Biochemist: The target is a KTSC domain-containing protein from Ferrovibrio: MALTKLVMNPVKSSNLSAVGYDPESKTMRVEFNGGARHDYSGITPEQFTDFMSAESKGKHFHKNFRSRSSKPVRDTD

The starting antibody Fv, numbered sequentially along each chain, is: VH: EVQLVESGGGLVQPGGSLRLSCAASGYTFSSYTIHWVRQAPGKGLEWIGGIRPSSGNTIFSPKFKGRFTISADTSKNTAYLQMNSLRAEDTAVYYCARVNDLLAIDYWGQGTLVTVSS VL: DIQMTQSPSSLSASVGDRVTITCRASSSVYQSVFHWYQQKPGKAPKLLIYSTSKLQSGVPSRFSGSRSGTDFTLTISSLQPEDFATYYCQQINVVPIMWTFGQGTKVEIK

Backbone model:
């Protein structure tokens, strides 16, 4: 199964470089400084819009998502 | 039996201010966002903004440019829309709306009418 | 600004007719969630269809939603007298965050 190609949006953060989201699969993709990307599943549209509206996206990510299971993303996907 | 009841509408002069209330019951208030949507007479729906009561975080339509603010009091299960510098074009029925985790409005209040007229 | 065009703005149809209402979103909009609402005269709107095609609880199966590209369609397969209402589409773009309603379609029963 081919992975869905997500549109990545740059973010201003000391830890994160970009984020993407697919509402249909409820998949959030996070790119860290340094280029590594991880996928987080089960992220509702509301959870993602809360994240995008946070004053500090790095603090929000650490508090709400960092401890959740994720899958590393490969460049071919 | 989720209920949202708006109040505080009425007649106000141009340039005036008005605060609307949305009293919520029948669910855990802090678990859902509350949004405001207005409808001018004979016109369509227009999103104003919303609040997450547990954090106080708000989002707004750019159109309202700081004239409107949204707040919530979790001890009273109530959200508020503060409207300042009101204009004739702000005349509308104002609805409060509960928004679920899919960003759908699954419950609406009955609306409260705001009329801005000299 | 994100713009939607809802068409038609009004229509008149007979009981039993198939009715189709379309919203076209801007092609520059990415990663959106899409819903439909029904509003009867003198009442608040109510959720009809969420996430493009999923029926809200209590909504009859004659209602359906679909998508083709930037076109979102609400269909009533066999119009009933109680379907006299105005229908609104809603698009929520999640990056950047923007909430937009269509201008509405008034459905009148002949």
């Amino acid at each position: 199964m081919a992975l869905t190609k997500l549109v990545m949006n740059p973010v201003k953060s000391s830890n994160l470089s970009a984020v993407g989201y697919d509402p249909e699969s409820k998949t959030m993709r996070v790119e860290f400084n340094g280029g590594a990307r991880h996928d987080y599943s089960g992220i509702t549209p509301e959870q993602f819009t809360d994240f995008m509206s946070a004053e500090s996206k790095g603090k929000h990510f650490h508090k709400n998502f960092r401890s959740r299971s994720s899958k590393p993303v490969r460049d071919t996907d | 039996e989720v209920q949202l009841v708006e109040s505080g509408g009425g007649l106000v002069q141009p340039g005036g201010s008005l605060r609307l209330s949305c009293a919520a019951s029948g669910y855990t208030f802090s678990s859902y966002t509350i949004h405001w949507v207005r409808q001018a007479p004979g016109k369509g729906l227009e999103w104003i903004g919303g609040i997450r009561p547990s954090s106080g975080n708000t989002i707004f339509s750019p159109k309202f440019k700081g004239r409107f603010t949204i707040s919530a009091d979790t001890s009273k299960n109530t959200a508020y829309l503060q409207m300042n510098s009101l204009r004739a074009e702000d005349t509308a029925v104002y609805y409060c709306a509960r928004v679920n985790d899919l960003l759908a409005i699954d419950y609406w209040g009955q609306g409260t009418l705001v009329t801005v007229s000299s | 600004d994100i713009q939607m065009t809802q068409s038609p703005s009004s229509l008149s149809a007979s009981v039993g007719d198939r009715v189709t209402i379309t919203c076209r979103a801007s092609s520059s909009v990415y990663q959106s969630v899409f819903h439909w609402y029904q509003q009867k005269p003198g009442k608040a709107p109510k959720l009809l269809i969420y996430s493009t095609s999923k029926l809200q609880s209590g909504v009859p199966s004659r209602f359906s939603g679909s998508r083709s590209g930037t076109d979102f369609t609400l269909t009533i397969s066999s119009l009933q007298p109680e379907d006299f209402a105005t229908y609104y589409c809603q698009q929520i773009n999640v990056v950047p965050i923007m909430w937009t309603f269509g201008q509405g379609t008034k459905v009148e029963i002949k």

Structural biologist: All structures and binding outcomes here are computed, not measured.

Biochemist: Does heavy-chain L102P, in CDR-H3, improve binding, or is it a liability?

Structural biologist: It's a predicted liability. The leucine rests against target P45, and the mutant has no reliable pose. Proline may shorten that reach or distort the loop. The starting sequence remains the working design.

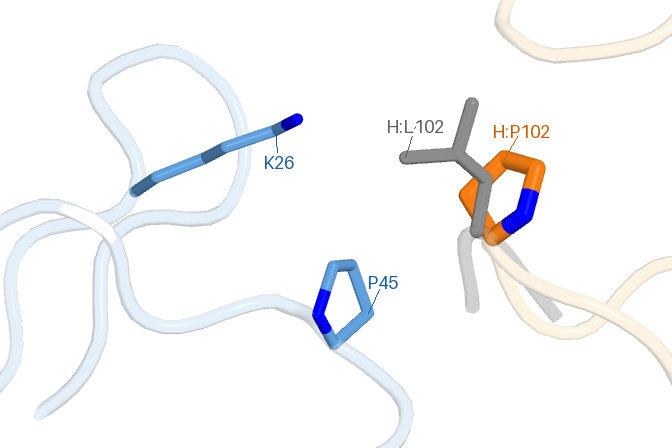
Heavy-chain L102P near target K26 and P45, with the old side chain gray, the new one orange and target residues blue. Throughout, dashed lines are the polar contacts of just the one model drawn; the description keeps to bonds found in a majority of the models.

Biochemist: Can I order heavy-chain D101Y with light-chain I97L without losing binding?

Structural biologist: No, predicted binding drops. Heavy-chain D101 touches target T44 and hydrogen-bonds to E46, backbone to backbone; light-chain I97, in CDR-L3, contacts target T49 and M52. The mutant's placement is uncertain, and either replacement could be responsible.

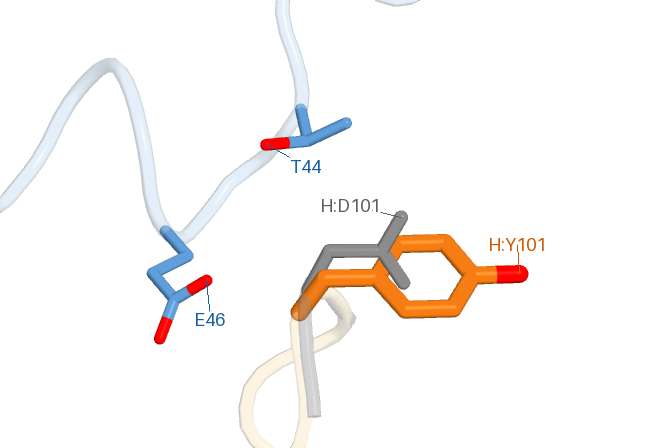
Heavy-chain D101Y beside target T44 and E46.

Biochemist: Describe the change in affinity from heavy-chain R52K plus D101K.

Structural biologist: Predicted affinity holds about steady. In CDR-H2, R52 forms salt bridges with target E46 and D50; lysine keeps only the D50 bridge. Heavy-chain K101 preserves the backbone bond and T44 contact while also leaning on E46, perhaps compensating. Neither is kept.

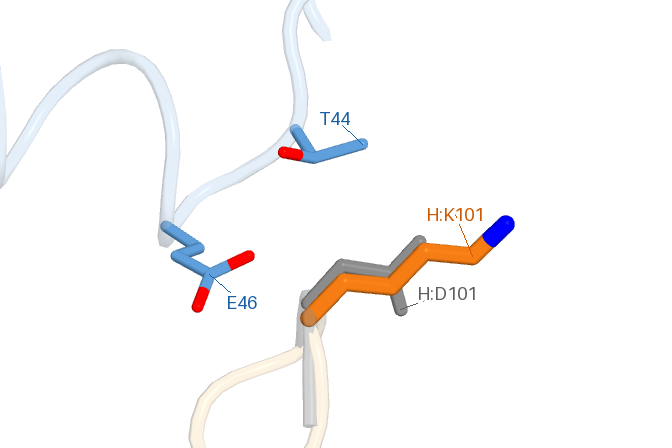
Heavy-chain D101K with target T44 and E46.

Biochemist: Does heavy-chain N100V reduce affinity?

Structural biologist: Yes, sharply, in the prediction, leaving no dependable pose. N100 only grazes target E46, so contacts don't explain this. Asparagine may help shape CDR-H3.

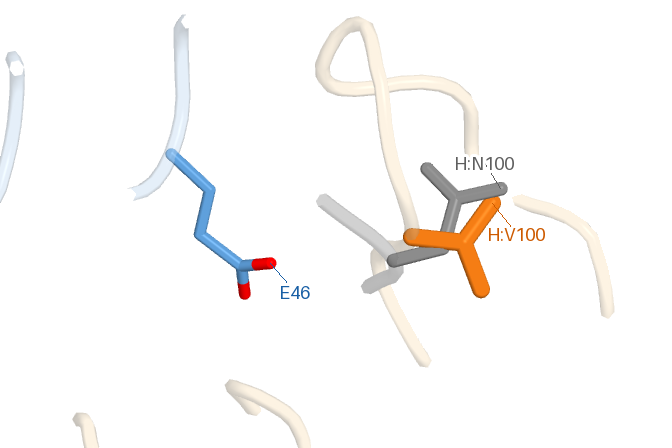
Heavy-chain N100V near target E46.

Biochemist: Is light-chain V95F an improvement or a liability?

Structural biologist: Neither; it's predicted to be neutral. This CDR-L3 valine nestles against target N9, F48 and M52. Phenylalanine loses F48, and heavy-chain R52 loses its packing against target D50. Extra bulk apparently adds nothing, so valine stays.

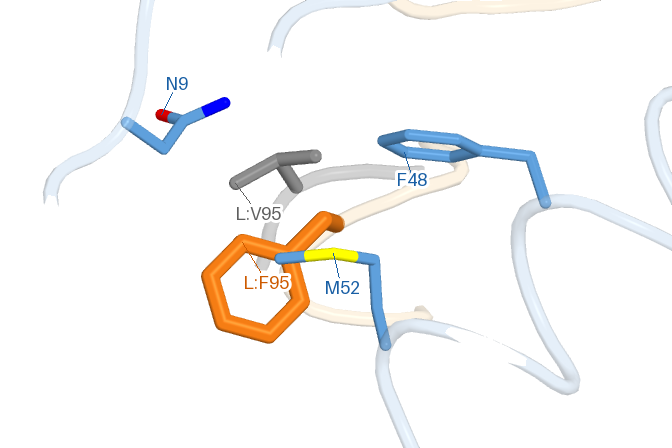
Light-chain V95F among target N9, F48 and M52.

Biochemist: Can I safely order heavy-chain D101T with L103K?

Structural biologist: No, expected binding falls steeply, with no trustworthy pose. L103 lies against target P45 and E46, beside D101's backbone bond. Burying a charge there could be costly, but the threonine may also contribute.

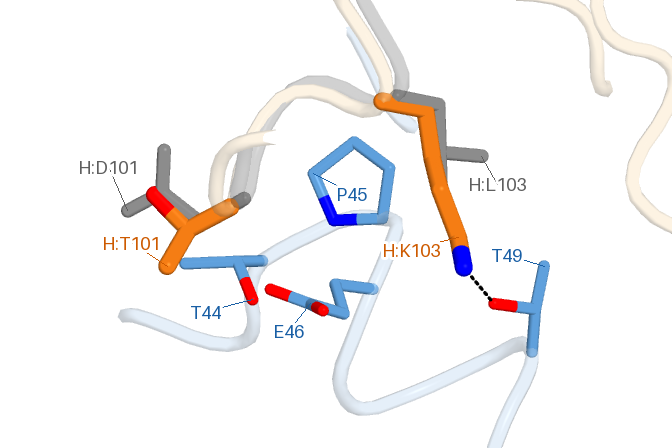
Heavy-chain L103K and D101T with target T44, P45, E46 and T49.

Biochemist: How does affinity change with heavy-chain T33S?

Structural biologist: Predicted affinity rises. This CDR-H1 threonine hydrogen-bonds to target E46, which serine only brushes, but heavy-chain N57 gains a hydrogen bond to target D50. Removing the methyl may let neighboring loops settle better. This becomes the working design.

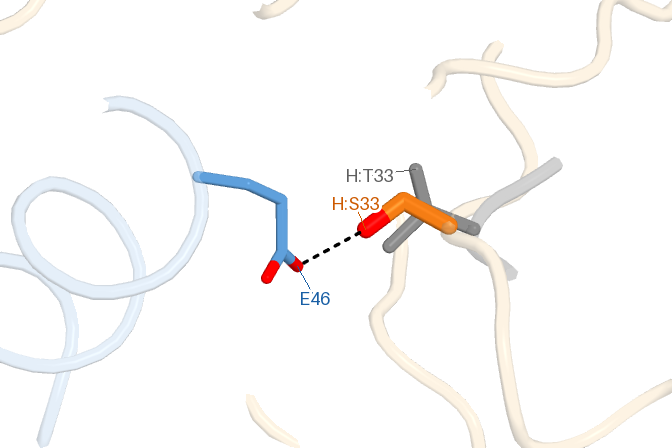
Heavy-chain T33S beside target E46.

Biochemist: Does heavy-chain S33D with L103A weaken binding?

Structural biologist: Yes, predicted binding is far weaker, and the pose is unresolved. Aspartate would put negative charge near target E46, while alanine removes most of the side chain covering P45 and E46. Either could hurt.

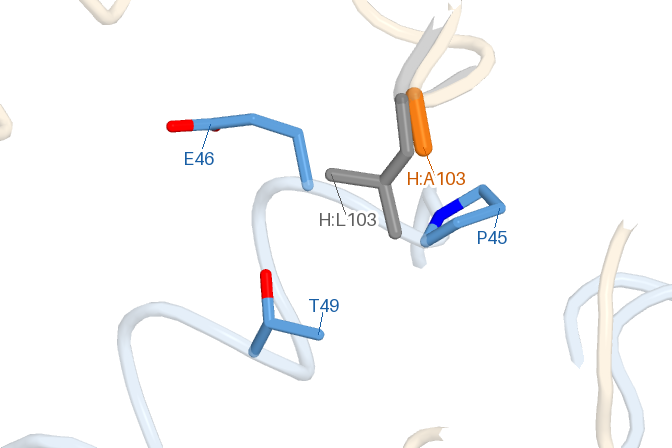
Heavy-chain L103A laid onto the earlier design's pose, with target P45, E46 and T49.

Biochemist: Does light-chain Q31D, in CDR-L1, help or hurt?

Structural biologist: Neither, by prediction. Glutamine's hydrogen bond to the target V7 backbone gives way to a bond from the loop's backbone to target E24. Light-chain Y30 gains target P23 and E24, while light-chain V33 loses P23. The new aspartate nears E24 and heavy-chain D101 nears target E46, so repulsion may offset any gain. Glutamine stays.

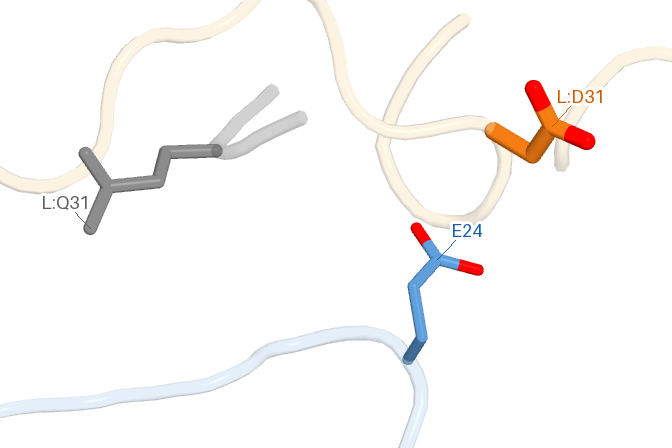
Light-chain Q31D near target E24, with the old binder laid onto the new pose.

Biochemist: Can I order light-chain S32N with V95R and keep binding?

Structural biologist: No, a large loss is predicted, without a credible pose. S32 hardly reaches target P23, whereas V95 meets N9 and the hydrophobic F48 and M52. Arginine seems poorly suited there, though its effect isn't isolated.

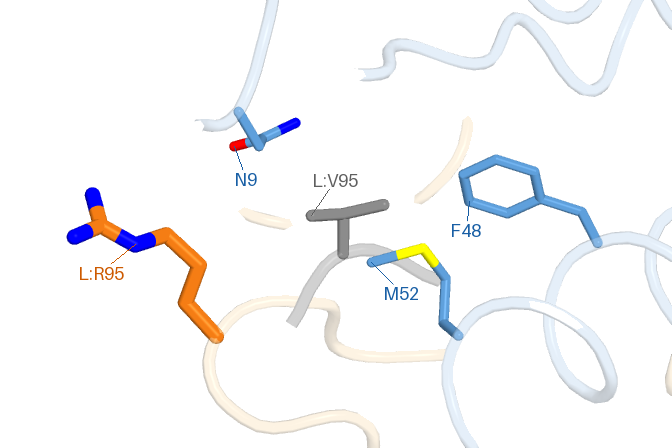
Light-chain V95R laid onto the earlier design's pose, with target N9, F48 and M52.

Biochemist: Describe the effect of heavy-chain R52Y plus D101Y.

Structural biologist: Predicted affinity falls a long way, and no pose is convincing. The pair removes the salt bridges to target E46 and D50 and puts a ring beside T44. This mutant alone can't separate the two effects.

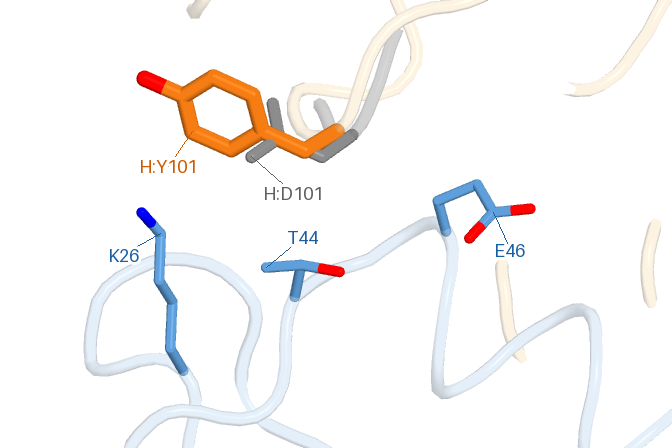
Heavy-chain D101Y laid onto the earlier design's pose, with target K26, T44 and E46.

Biochemist: Does heavy-chain R52Y alone reduce affinity?

Structural biologist: No, it raises predicted affinity. Tyrosine trades the salt bridges for packing along target E46, T49 and D50, plus a hydrogen bond to T49. Heavy-chain S33 gains a backbone bond to E46 and heavy-chain N57 bonds to target H60, although light-chain V33 loses target P45. Covering this helix apparently outweighs pairing its charges. This is now the working design, and it implicates D101Y in the previous loss.

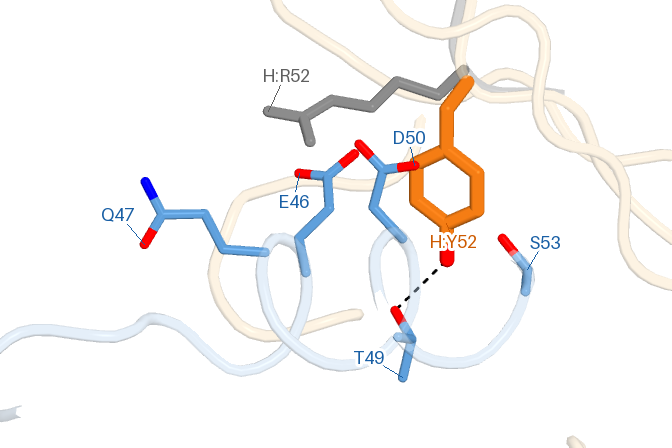
Heavy-chain R52Y with target E46, Q47, T49, D50 and S53.

Biochemist: Is heavy-chain D101G a benefit or a liability?

Structural biologist: A predicted liability. Glycine keeps the backbone-to-backbone bond with target E46 but loses another backbone bond to it and the T44 contact. Heavy-chain L102 also leaves target P45. The loop may become too flexible, so aspartate stays.

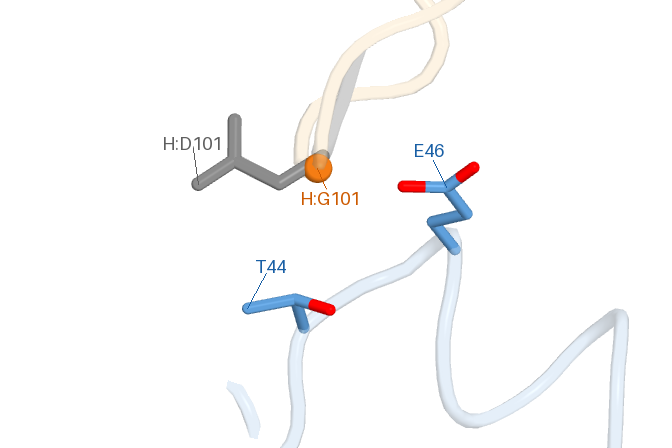
Heavy-chain D101G beside target T44 and E46.

Biochemist: Can I order light-chain Y30R without worry?

Structural biologist: Yes, predicted binding holds steady. Tyrosine touches target L6, and arginine reaches M1 instead. Swapping contacts near the target's N-terminus seems to matter little; tyrosine stays.

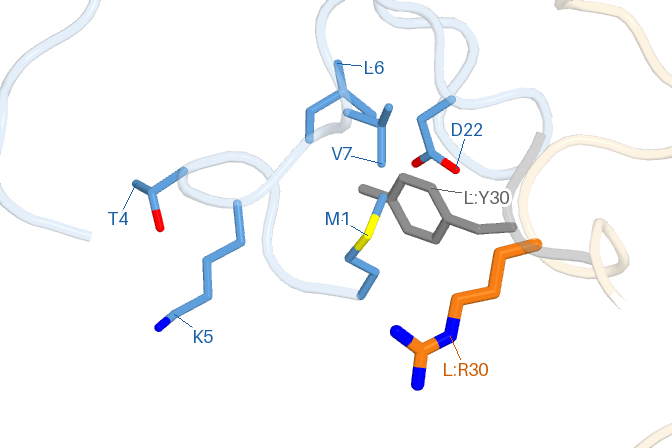
Light-chain Y30R near target M1, T4, K5, L6, V7 and D22.

Biochemist: What happens to affinity with heavy-chain L103V?

Structural biologist: Predicted affinity is about unchanged. Valine still covers target P45 and E46, and light-chain Y30 picks up target V7. A smaller branched hydrophobe evidently suffices, but leucine is retained.

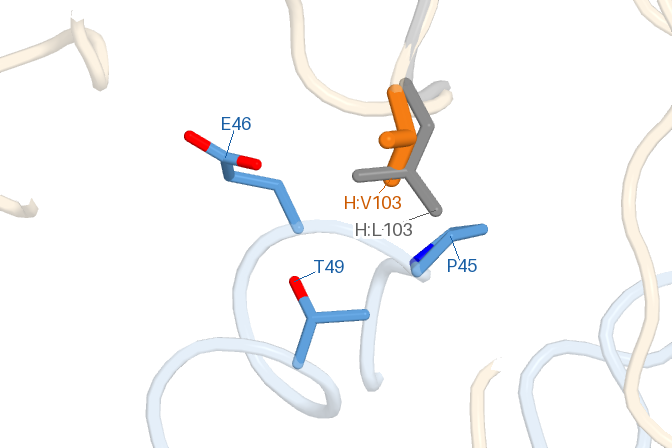
Heavy-chain L103V against target P45, E46 and T49.

Biochemist: Does light-chain S32T lower affinity?

Structural biologist: No, it leaves predicted affinity about as is. Both residues merely skim target P23, so the added methyl probably has little to engage. Serine stays.

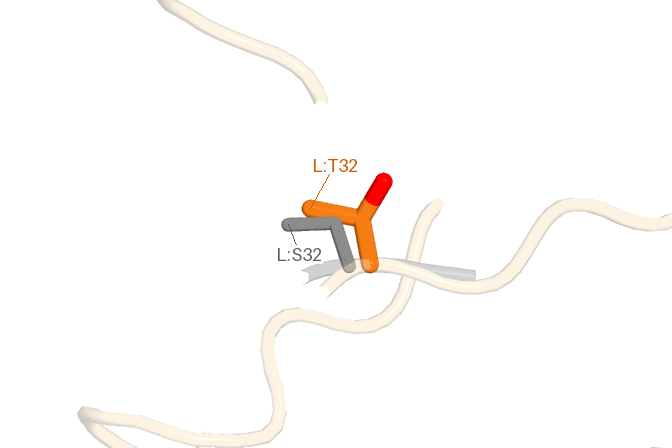
Light-chain S32T, with no target residue close enough to draw.

Biochemist: Does heavy-chain L102M with light-chain V33L help or hurt?

Structural biologist: It improves predicted binding. Methionine keeps target P45 and extends to K26; leucine keeps target P23 and regains P45. Heavy-chain I59 also gains target S53, and light-chain Y30 gains P23 and E24. Longer nonpolar side chains plausibly fill the space around the prolines, though neither earns the credit alone. Both enter the working design.

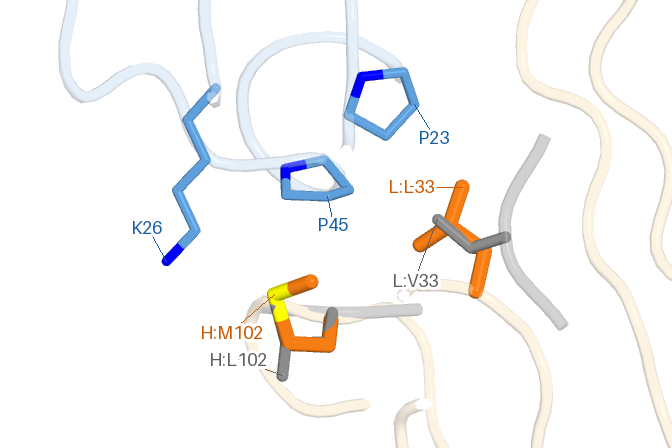
Heavy-chain L102M and light-chain V33L around target P23, K26 and P45.

Biochemist: Can I order heavy-chain Y52G with L103R without losing binding?

Structural biologist: No, expected binding drops heavily, and placement becomes unreliable. Glycine removes the ring lying along target E46, T49 and D50, while arginine brings bulk and charge against P45. Either may be responsible, and neither is kept.

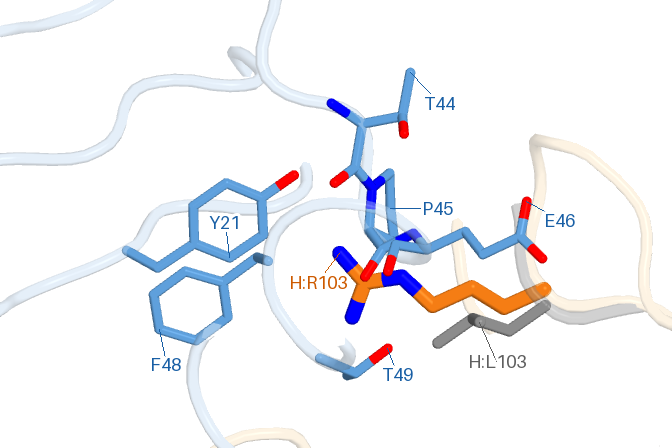
Heavy-chain L103R laid onto the earlier design's pose, with target Y21, T44, P45, E46, F48 and T49.

Biochemist: Which design is best overall?

Structural biologist: The one carrying heavy-chain T33S, R52Y and L102M with light-chain V33L. Its predicted binding is far better than the start's, and its interface is modelled with confidence: VH: EVQLVESGGGLVQPGGSLRLSCAASGYTFSSYSIHWVRQAPGKGLEWIGGIYPSSGNTIFSPKFKGRFTISADTSKNTAYLQMNSLRAEDTAVYYCARVNDMLAIDYWGQGTLVTVSS VL: DIQMTQSPSSLSASVGDRVTITCRASSSVYQSLFHWYQQKPGKAPKLLIYSTSKLQSGVPSRFSGSRSGTDFTLTISSLQPEDFATYYCQQINVVPIMWTFGQGTKVEIK

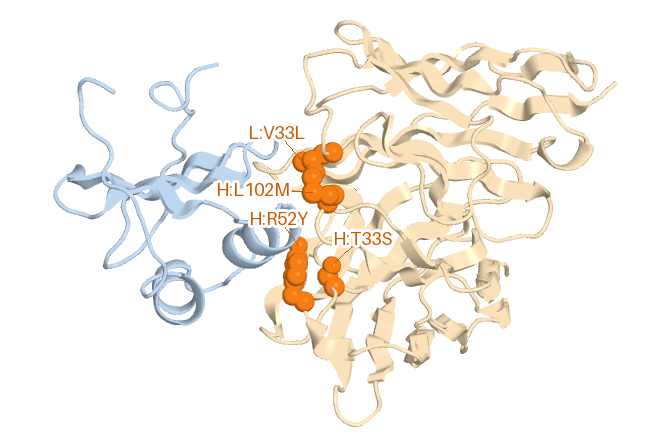
The final complex, with the target pale blue, the binder pale orange and side chains differing from the start as orange spheres.

Biochemist: What does this target want from a binder?

Structural biologist: The predictions favor covering its helix from P45 to S53, with hydrogen bonds to the acidic residues. On the heavy chain, that means tyrosine at 52 along target E46, T49 and D50, serine at 33 bonding to E46, and S55 and N57 bonding to D50. Heavy-chain 101 holds E46 by its backbone: aspartate serves, and lysine is tolerated alongside R52K.

Nonpolar side chains suit the rest. Heavy-chain M102, leucine or valine at heavy-chain 103, and light-chain L33 surround target P45, with L33 also on P23. Light-chain V94, V95 and I97 cover target F48, T49 and M52. Light-chain 30 to 32, ending up near target E24, tolerate the single replacements tried.

The predictions disfavor valine at heavy-chain 100, glycine or tyrosine at 101, and proline at 102. Charge at heavy-chain 103 or light-chain 95, aspartate at heavy-chain 33, alanine at heavy-chain 103 and glycine at heavy-chain 52 also look risky, though each appears only alongside another replacement.